# Substitutions in a minibinder against a sigma-70 region 4 family protein

The target was a sigma-70 region 4 family protein from Treponema primitia, or possibly one domain of it.

Target sequence: MEQKDKDEYKRYRDALKRIGQKKTLVLIDSHTMFRELFVSWLIKTGERLWQTYDFSSGSEKLAALFEKKPPDYILLRMDFDMKEALDFLSLIEKQNTKARTVVYSDNTDYTHVRAAYYGSSGGFLSTNETTKDILHCFSAVEYGNKYIDVHNAQKMADAAEKVKSLLKKEQEVFTLVQQGFSNAEMAAQLGIGKHSVENYLSALYTKFGVENRKNLETL

Starting binder sequence: SFSKDDRNAGAFTPTPTQRAAAKKGLPDPEDMLAAALKILRTGRKSREELESMSSEELADLLVEVARE

Predicted structure:
Amino acid sequence: MEQKDKDEYKRYRDALKRIGQKKTLVLIDSHTMFRELFVSWLIKTGERLWQTYDFSSGSEKLAALFEKKPPDYILLRMDFDMKEALDFLSLIEKQNTKARTVVYSDNTDYTHVRAAYYGSSGGFLSTNETTKDILHCFSAVEYGNKYIDVHNAQKMADAAEKVKSLLKKEQEVFTLVQQGFSNAEMAAQLGIGKHSVENYLSALYTKFGVENRKNLETL
Amino acid sequence: SFSKDDRNAGAFTPTPTQRAAAKKGLPDPEDMLAAALKILRTGRKSREELESMSSEELADLLVEVARE
């Protein structure tokens, strides 16, 4: 780590200590190694002024903690079925309306990032980030902003611009492709012929610069 | 796998992996986390592979990655 990066890291850490004083932070992460390392770093960074709790999943103990000591920050790893993860995120957000919930993941596919960002009160943190960027995330969230890194922000903006340029039916097909519908299922759902679905897919491949349906599904 | 997830917060207690990494010259939690993030970013190990590794193996990997 270069000296300039060390100076910025220290400045962000010191700013968070002032903001995070007497704050409760809850980490929910089923990945044991990363959860343990993350907790150790959070405790060291926050010193005795932060109260950090960690859980591998939802539980009666987690629910009891939310009721007894409402968190200020929630860090949720999104690494299971996307519908299941989003349902859990929604439950957390409804139960903890004053908390800021940040979703974090090593999956940066467009559909995951979009769902996490718009479904959370605190935004999306990629595990491709550095510890300095994690501190930056906490700082941004403390000031009421949703966090997203520049790379994923640009990816979302590029995709949003391309989606905006699509014809209405192309947008409908794009949405169903992202949900994993087959061509036959899309034809049935949209009330159009199978050949029309194929034509819309071909247009989508051209507009997104991809070669096949798999590439479109995993943007 | 079944969760035993109720560790009390507010006090640092090193895990076996962290103790092993510290003995191998990587004692700082920030450096350990940075190495772990690099493993994911570079695709060096899958999540399943990491969960199957022993504490000593994980410590060796963290130290190796931190020195790169």

All structures and judgements of binding described here came from computation, and none from experiment.

## The second helix and nearby positions

The first design changed binder leucine 33 to arginine. Leu33, in the second helix, lay against target Phe38, Trp41 and Thr131. Predicted affinity was far lower than for the parent (the best design to date, here the starting binder), which was retained. No reliable bound structure emerged, probably because a charged group is costly to bury among aromatic rings.

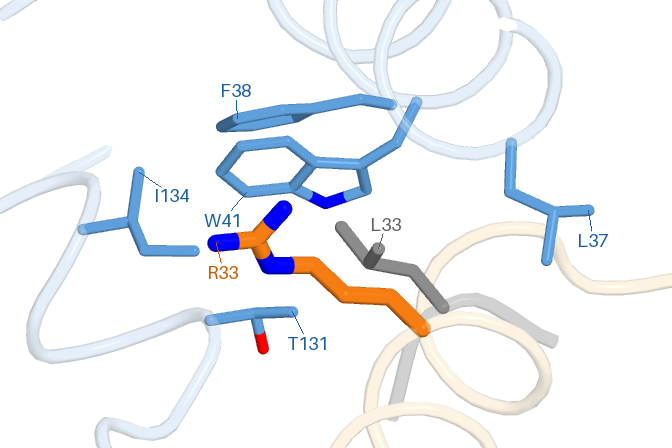
Leucine 33 to arginine, overlaid on the parent's pose near target Phe38, Trp41 and Thr131, with the old side chain gray, the new one orange and target residues blue. Dashes in these pictures mark polar contacts in a single prediction; some don't hold up in repeat predictions, and the text doesn't count them.

In the binder's first helix, the next design changed glutamine 18 to asparagine. Gln18 rested on target Leu37 and hydrogen-bonded to target Ser40. Predicted binding was reduced, and the substitution was dropped. The binder's placement became uncertain; asparagine keeps the amide but is one methylene shorter, and may not have reached the serine.

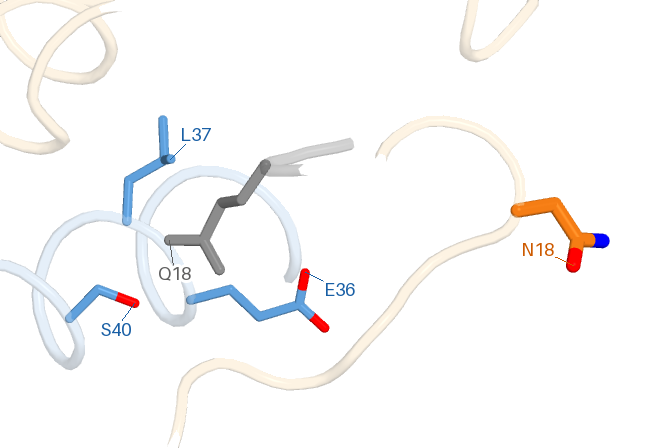
Glutamine 18 to asparagine, overlaid on the parent's pose beside target Glu36, Leu37 and Ser40.

The third design changed the binder's own leucine 37 to asparagine, at a second-helix position that touched target Thr127. Computed binding went down, so the leucine stayed. The complex could not be modelled with confidence, which suggested that a small polar amide was a poor replacement for nonpolar packing here.

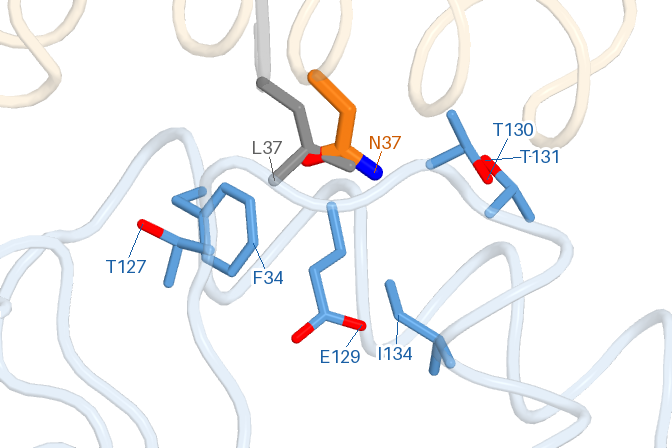
Binder leucine 37 to asparagine, with target Phe34, Thr127, Thr130 and Ile134.

Earlier in the same helix, glutamate 30 to tyrosine replaced a residue that contacted target Tyr9, Trp41 and Thr131 and hydrogen-bonded to the threonine. Predicted binding was essentially unchanged, and the parent stood. Tyr30 kept only the contact with target Trp41, where ring-against-ring packing may have offset what was lost.

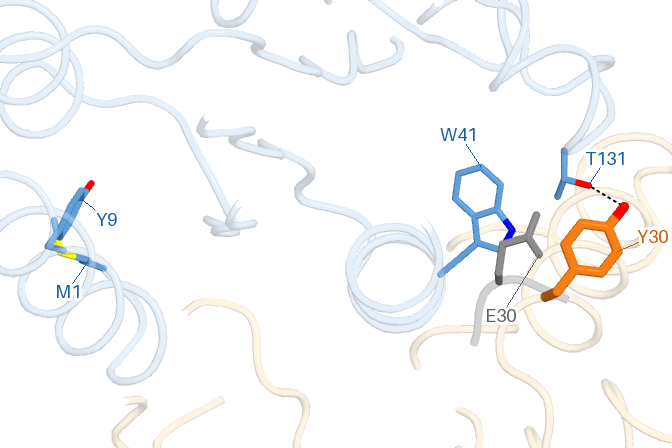
Glutamate 30 to tyrosine, with target Tyr9, Trp41 and Thr131.

Glu51, in the binder's third helix, formed a hydrogen bond with the backbone of target Thr32. On changing glutamate 51 to leucine, predicted affinity decreased, and the design was set aside. It had no well-defined binding mode. Leucine cannot accept a hydrogen bond, so the loss of this polar anchor was a likely cause.

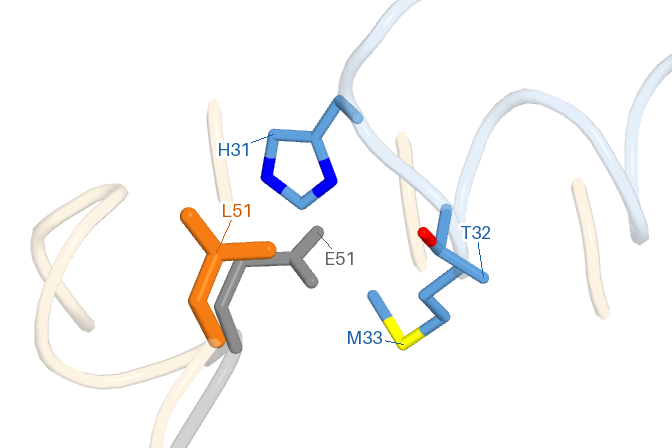
Glutamate 51 to leucine, with target His31, Thr32 and Met33.

The sixth design changed proline 29 to arginine at the start of the binder's second helix, where the ring sat against target Ser40, Trp41 and Lys44. The modelled interface deteriorated sharply, and the proline was kept. The variant could not be placed reliably. Arginine may have been too long for the site or repelled by target Lys44, and it lacked the rigidity that proline lends to a helix's first turn.

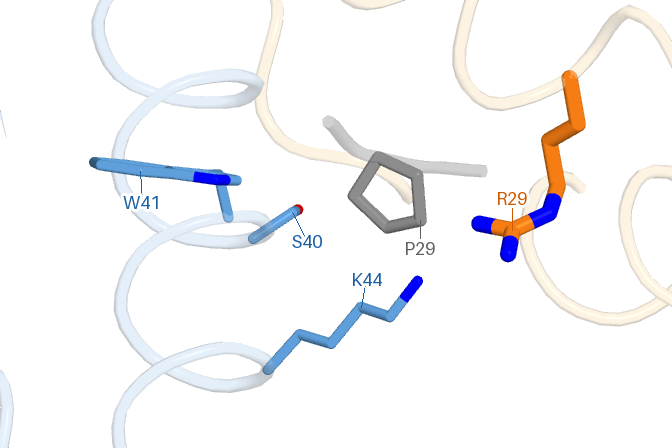
Proline 29 to arginine, overlaid on the parent's pose beside target Ser40, Trp41 and Lys44.

Two binder substitutions were then combined: methionine 32 to phenylalanine and glutamate 51 to tyrosine. Met32 touched target Leu37, while Glu51 held the backbone of target Thr32. Computed binding went down steeply, and neither was adopted. No dependable complex was obtained. Removing the carboxylate may again have hurt, and the rigid rings may have crowded the interface, but their separate effects could not be resolved.

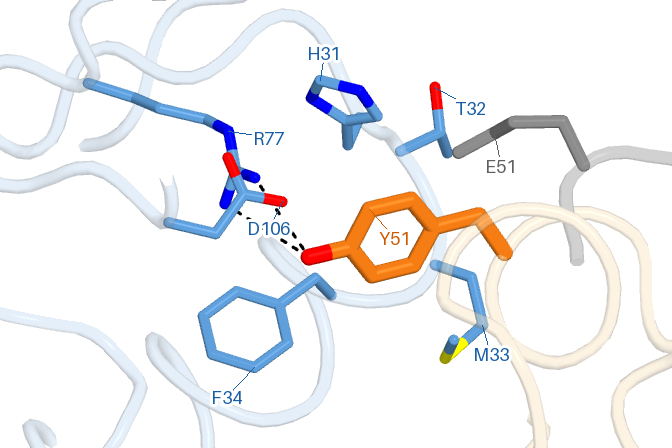
Glutamate 51 to tyrosine, with target His31, Thr32, Met33 and Phe34.

## Contacts at target Met33 and Asn128

In the binder's fourth helix, leucine 58 to glutamine altered a residue lying against target Met33. Predicted affinity was much higher, and this design became the parent. Gln58 still touched the methionine, which binder Leu62 now reached as well. These modest changes did not fully explain so large a gain. Glutamine may have suited a partly exposed site, packing through its methylenes while its amide faced water.

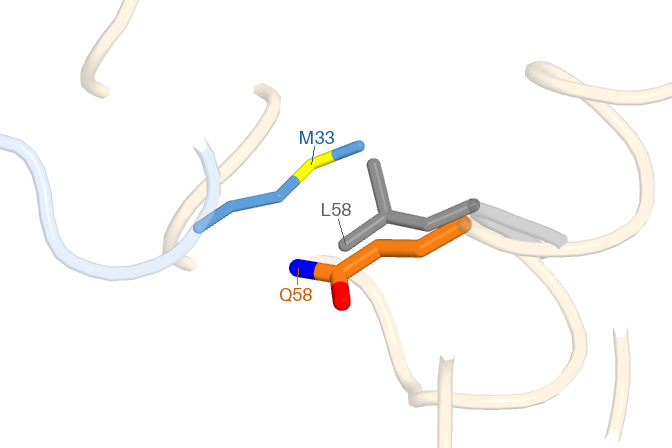
Leucine 58 to glutamine, with target Met33.

Starting from the Gln58 parent, the next design changed arginine 41 to glycine, removing a second-helix side chain that leaned on target Asn128. Predicted binding was reduced, and Arg41 remained. Gly41 only grazed the asparagine; binder Glu51 gained a contact with target Met33, but binder Leu62 lost its contact with target Leu37. Both the missing side chain and glycine's weak preference for helices could have contributed.

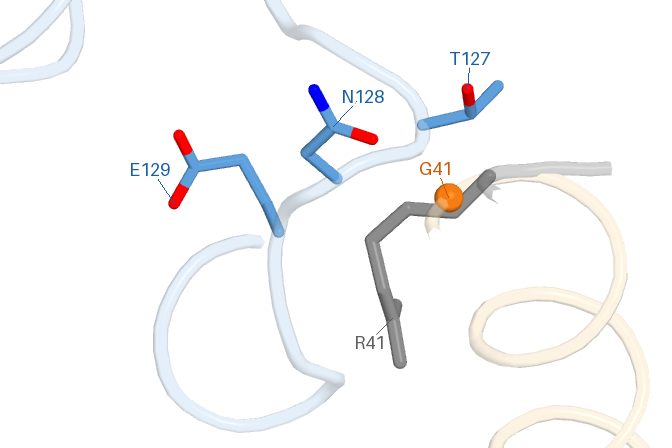
Arginine 41 to glycine, with target Thr127, Asn128 and Glu129.

## The N-terminal loop and the surface around target Trp41

Asn8, in the binder's N-terminal loop, made only glancing contact with target Thr52 and Tyr53. Changing asparagine 8 to serine left predicted affinity about level, and the parent was unaltered. Ser8 settled against target Gln51, apparently trading one peripheral contact for another.

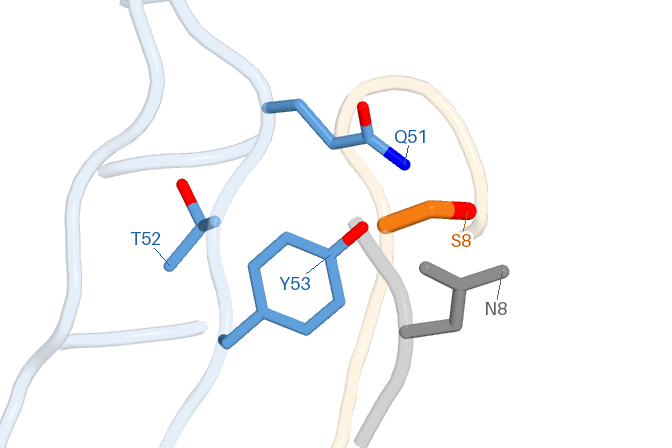
Asparagine 8 to serine, with target Gln51, Thr52 and Tyr53.

The following design changed binder leucine 33 to isoleucine. In the current parent, Leu33 was surrounded by target Phe34, Leu37, Phe38, Trp41 and Thr131. Computed binding scarcely moved, so the substitution was not taken up. Ile33 kept the hydrophobic partners but not Thr131. Binder Glu30 also stopped packing against that threonine, and binder Glu51 lost its hydrogen bond to target Thr32. Preserving the nonpolar core seemed sufficient to absorb these losses.

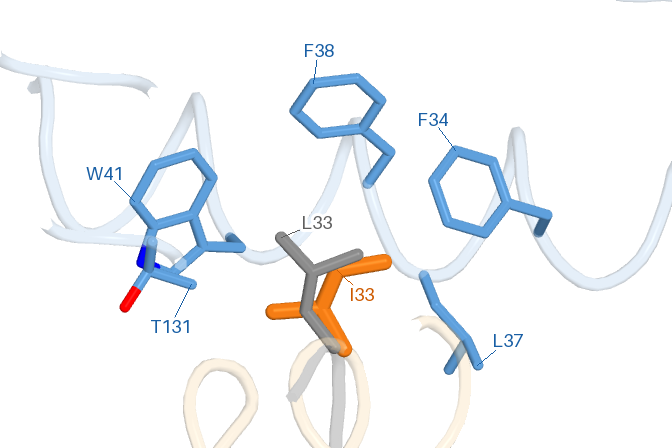
Leucine 33 to isoleucine, with target Phe34, Leu37, Phe38, Trp41 and Thr131.

In the binder's loop, phenylalanine 2 to proline was paired with alanine 9 to histidine. Phe2 lay on target Tyr53, whereas Ala9 merely brushed target Thr52. Predicted binding was roughly unchanged, and neither substitution went forward. Pro2 had no persistent target contact, while His9 packed against target Val39, Ile43 and Thr52. A loss and a gain may have cancelled, although neither was tested alone.

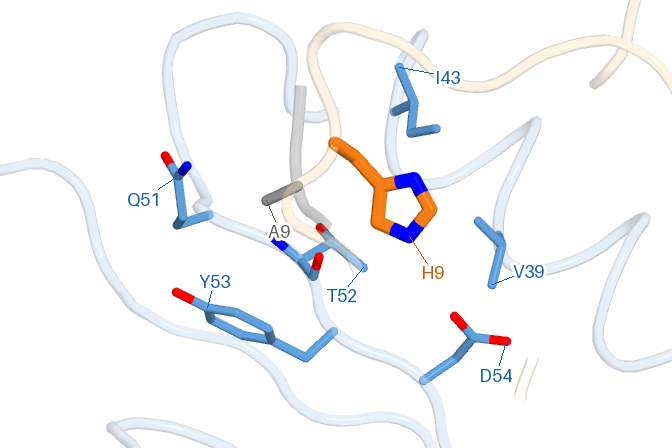
Alanine 9 to histidine, with target Val39, Ile43 and Thr52.

Changing binder glutamate 30 to glutamine neutralised a side chain that, in this parent, hydrogen-bonded to target Tyr9 and Thr131 and packed against both and Trp41. Predicted affinity was lower, and the glutamate was retained. Gln30 preserved all these interactions, and binder Phe2 even gained contacts with target Thr24 and Lys69, so the contacts did not explain the result. An amide may form weaker hydrogen bonds than a carboxylate, but charge alone was an incomplete explanation, since neutral tyrosine had been tolerated in the starting binder.

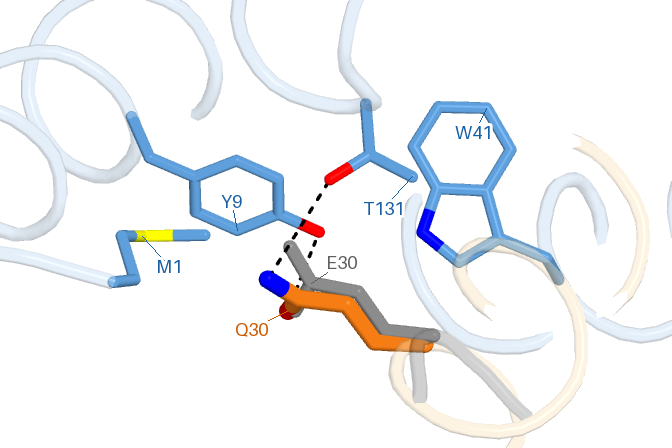
Glutamate 30 to glutamine, with target Tyr9, Trp41 and Thr131.

## The Met33–Trp41 helix and its flanks

Binder Leu62, in the fourth helix, spanned target Met33 and Leu37. With the substitution of leucine 62 to tyrosine, the modelled interface deteriorated markedly, and the design was discarded. Tyr62 touched only target Leu37. Binder Gln18 lost its packing on that leucine and binder Gln58 left target Met33, although binder Glu51 now reached the methionine. The larger ring probably pushed neighbouring side chains out of register.

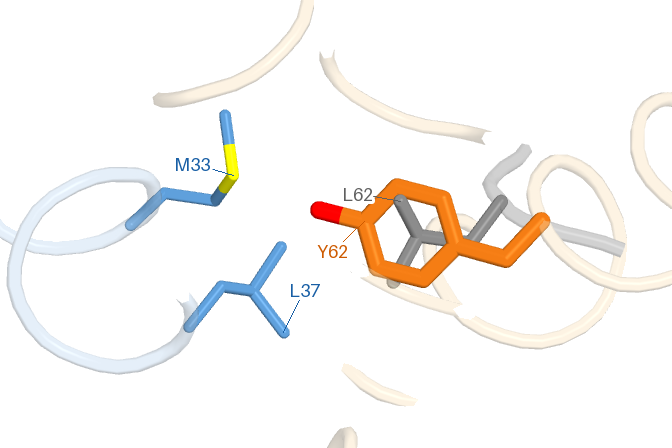
Leucine 62 to tyrosine, with target Met33 and Leu37.

The next design changed binder leucine 33 to phenylalanine, within the pocket formed by target Phe34, Leu37, Phe38, Trp41 and Thr131. Predicted affinity increased, making this the new parent. Phe33 kept every partner and extended to target Ile134. Elsewhere, binder Arg7 gained packing on target Asp54, and binder Glu30 lost its packing on target Thr131. The pocket evidently had room for a larger nonpolar group, an interpretation consistent with the tolerance of isoleucine and the heavy cost of arginine.

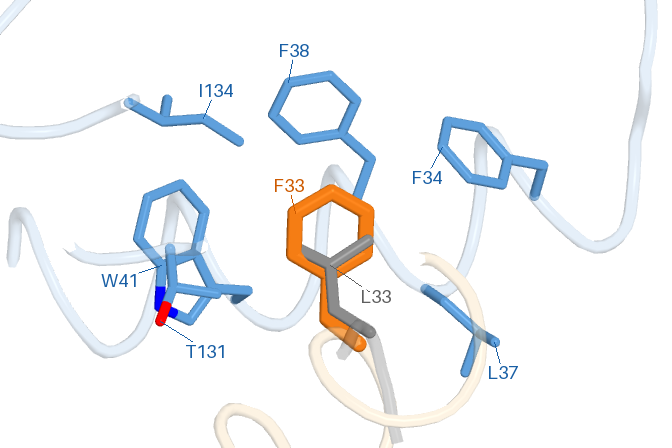
Leucine 33 to phenylalanine, with target Phe34, Leu37, Phe38, Trp41, Thr131 and Ile134.

In the parent carrying Phe33 and Gln58, loop residue Asp5 had no stable contact with the target. After a change of aspartate 5 to glutamine, predicted binding was much the same, and the parent was kept. Gln5 only skimmed target Asp54. Packing was lost between binder Asp6 and target Phe55, binder Arg7 and target Asp54, and binder Leu62 and target Met33, which suggested that these contacts could shift at little cost.

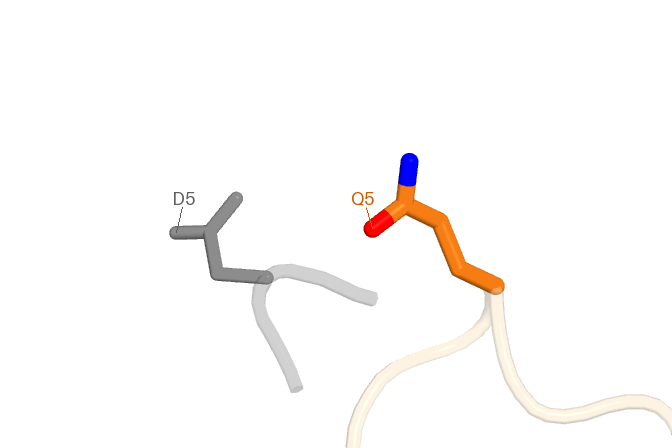
Aspartate 5 to glutamine, with the parent binder overlaid on the new pose and no target residue near enough to be drawn.

Another design combined aspartate 6 to glutamate in the binder's loop with arginine 47 to glutamine in its third helix. Asp6 rested on target Phe55, and Arg47 on target His31. The modelled interface improved, and both substitutions were carried forward. Glu6 packed on target Leu65 and formed a salt bridge with target Lys69, while Gln47 added target Phe34 and Arg77 to the His31 contact. The binder's loop also rearranged: Phe2 reached target Lys69, Arg7 exchanged its packing and salt bridge with target Asp54 for contacts with target Tyr53 and Phe55, and Phe12 left target Ser40. The longer acid's reach and the removal of a positive charge near target Arg77 were both plausible causes, but neither was isolated.

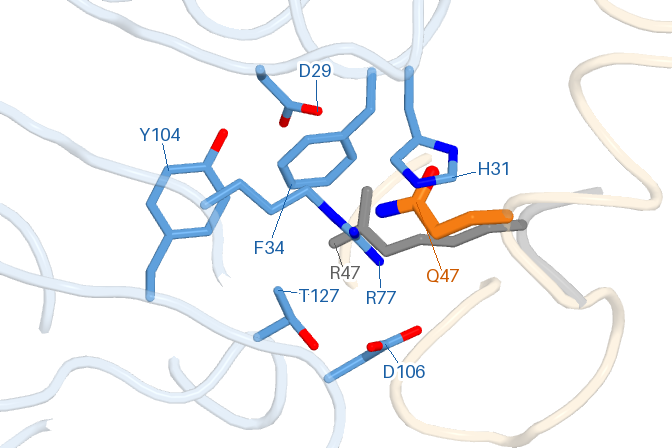
Arginine 47 to glutamine, with target His31, Phe34 and Arg77.

## The resulting interface

The best design overall carried Glu6, Phe33, Gln47 and Gln58. Its predicted affinity was far higher than that of the starting binder, and its interface was modelled with confidence.

Final binder sequence: SFSKDERNAGAFTPTPTQRAAAKKGLPDPEDMFAAALKILRTGRKSQEELESMSSEEQADLLVEVARE

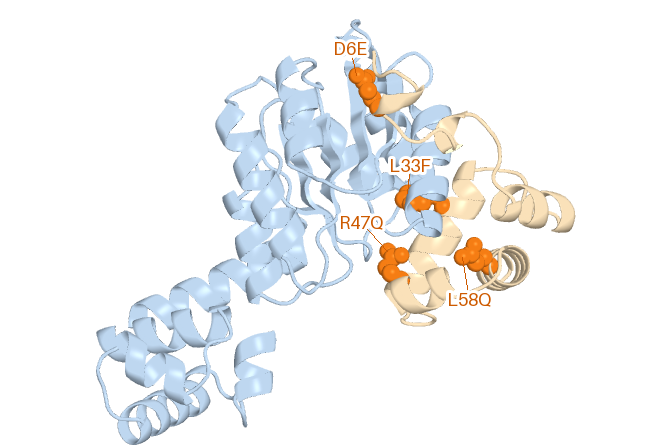
The final complex, with the target pale blue, the binder pale orange and the side chains that differ from the start shown as orange spheres.

The predictions favored a hydrophobic centre, with binder position 33 filling the pocket between target Phe34, Leu37, Phe38, Trp41 and Ile134. Phenylalanine did best, leucine and isoleucine were comparable, and arginine was strongly disfavored. Around it, they favored the binder's compact Pro29 near target Ser40 and Lys44, its Leu37 against target Thr127, and its Leu62 against target Leu37.

At the margins, the predictions favored polar binder residues of adequate length: Gln18 for target Ser40, Glu51 for the backbone of target Thr32, Arg41 at target Asn128 and, most strikingly, Gln58 beside target Met33. Position 30 accepted glutamate or tyrosine but fared worse with glutamine. Glu6 near target Lys69 and Gln47 near target Arg77 were supported only as a pair, while the other loop substitutions made little difference. The changes to avoid, on these predictions, were arginine at binder positions 29 or 33, a bulky ring at 62, aromatics at 32 and 51 together, leucine at 51, and short side chains at 18, 37 or 41.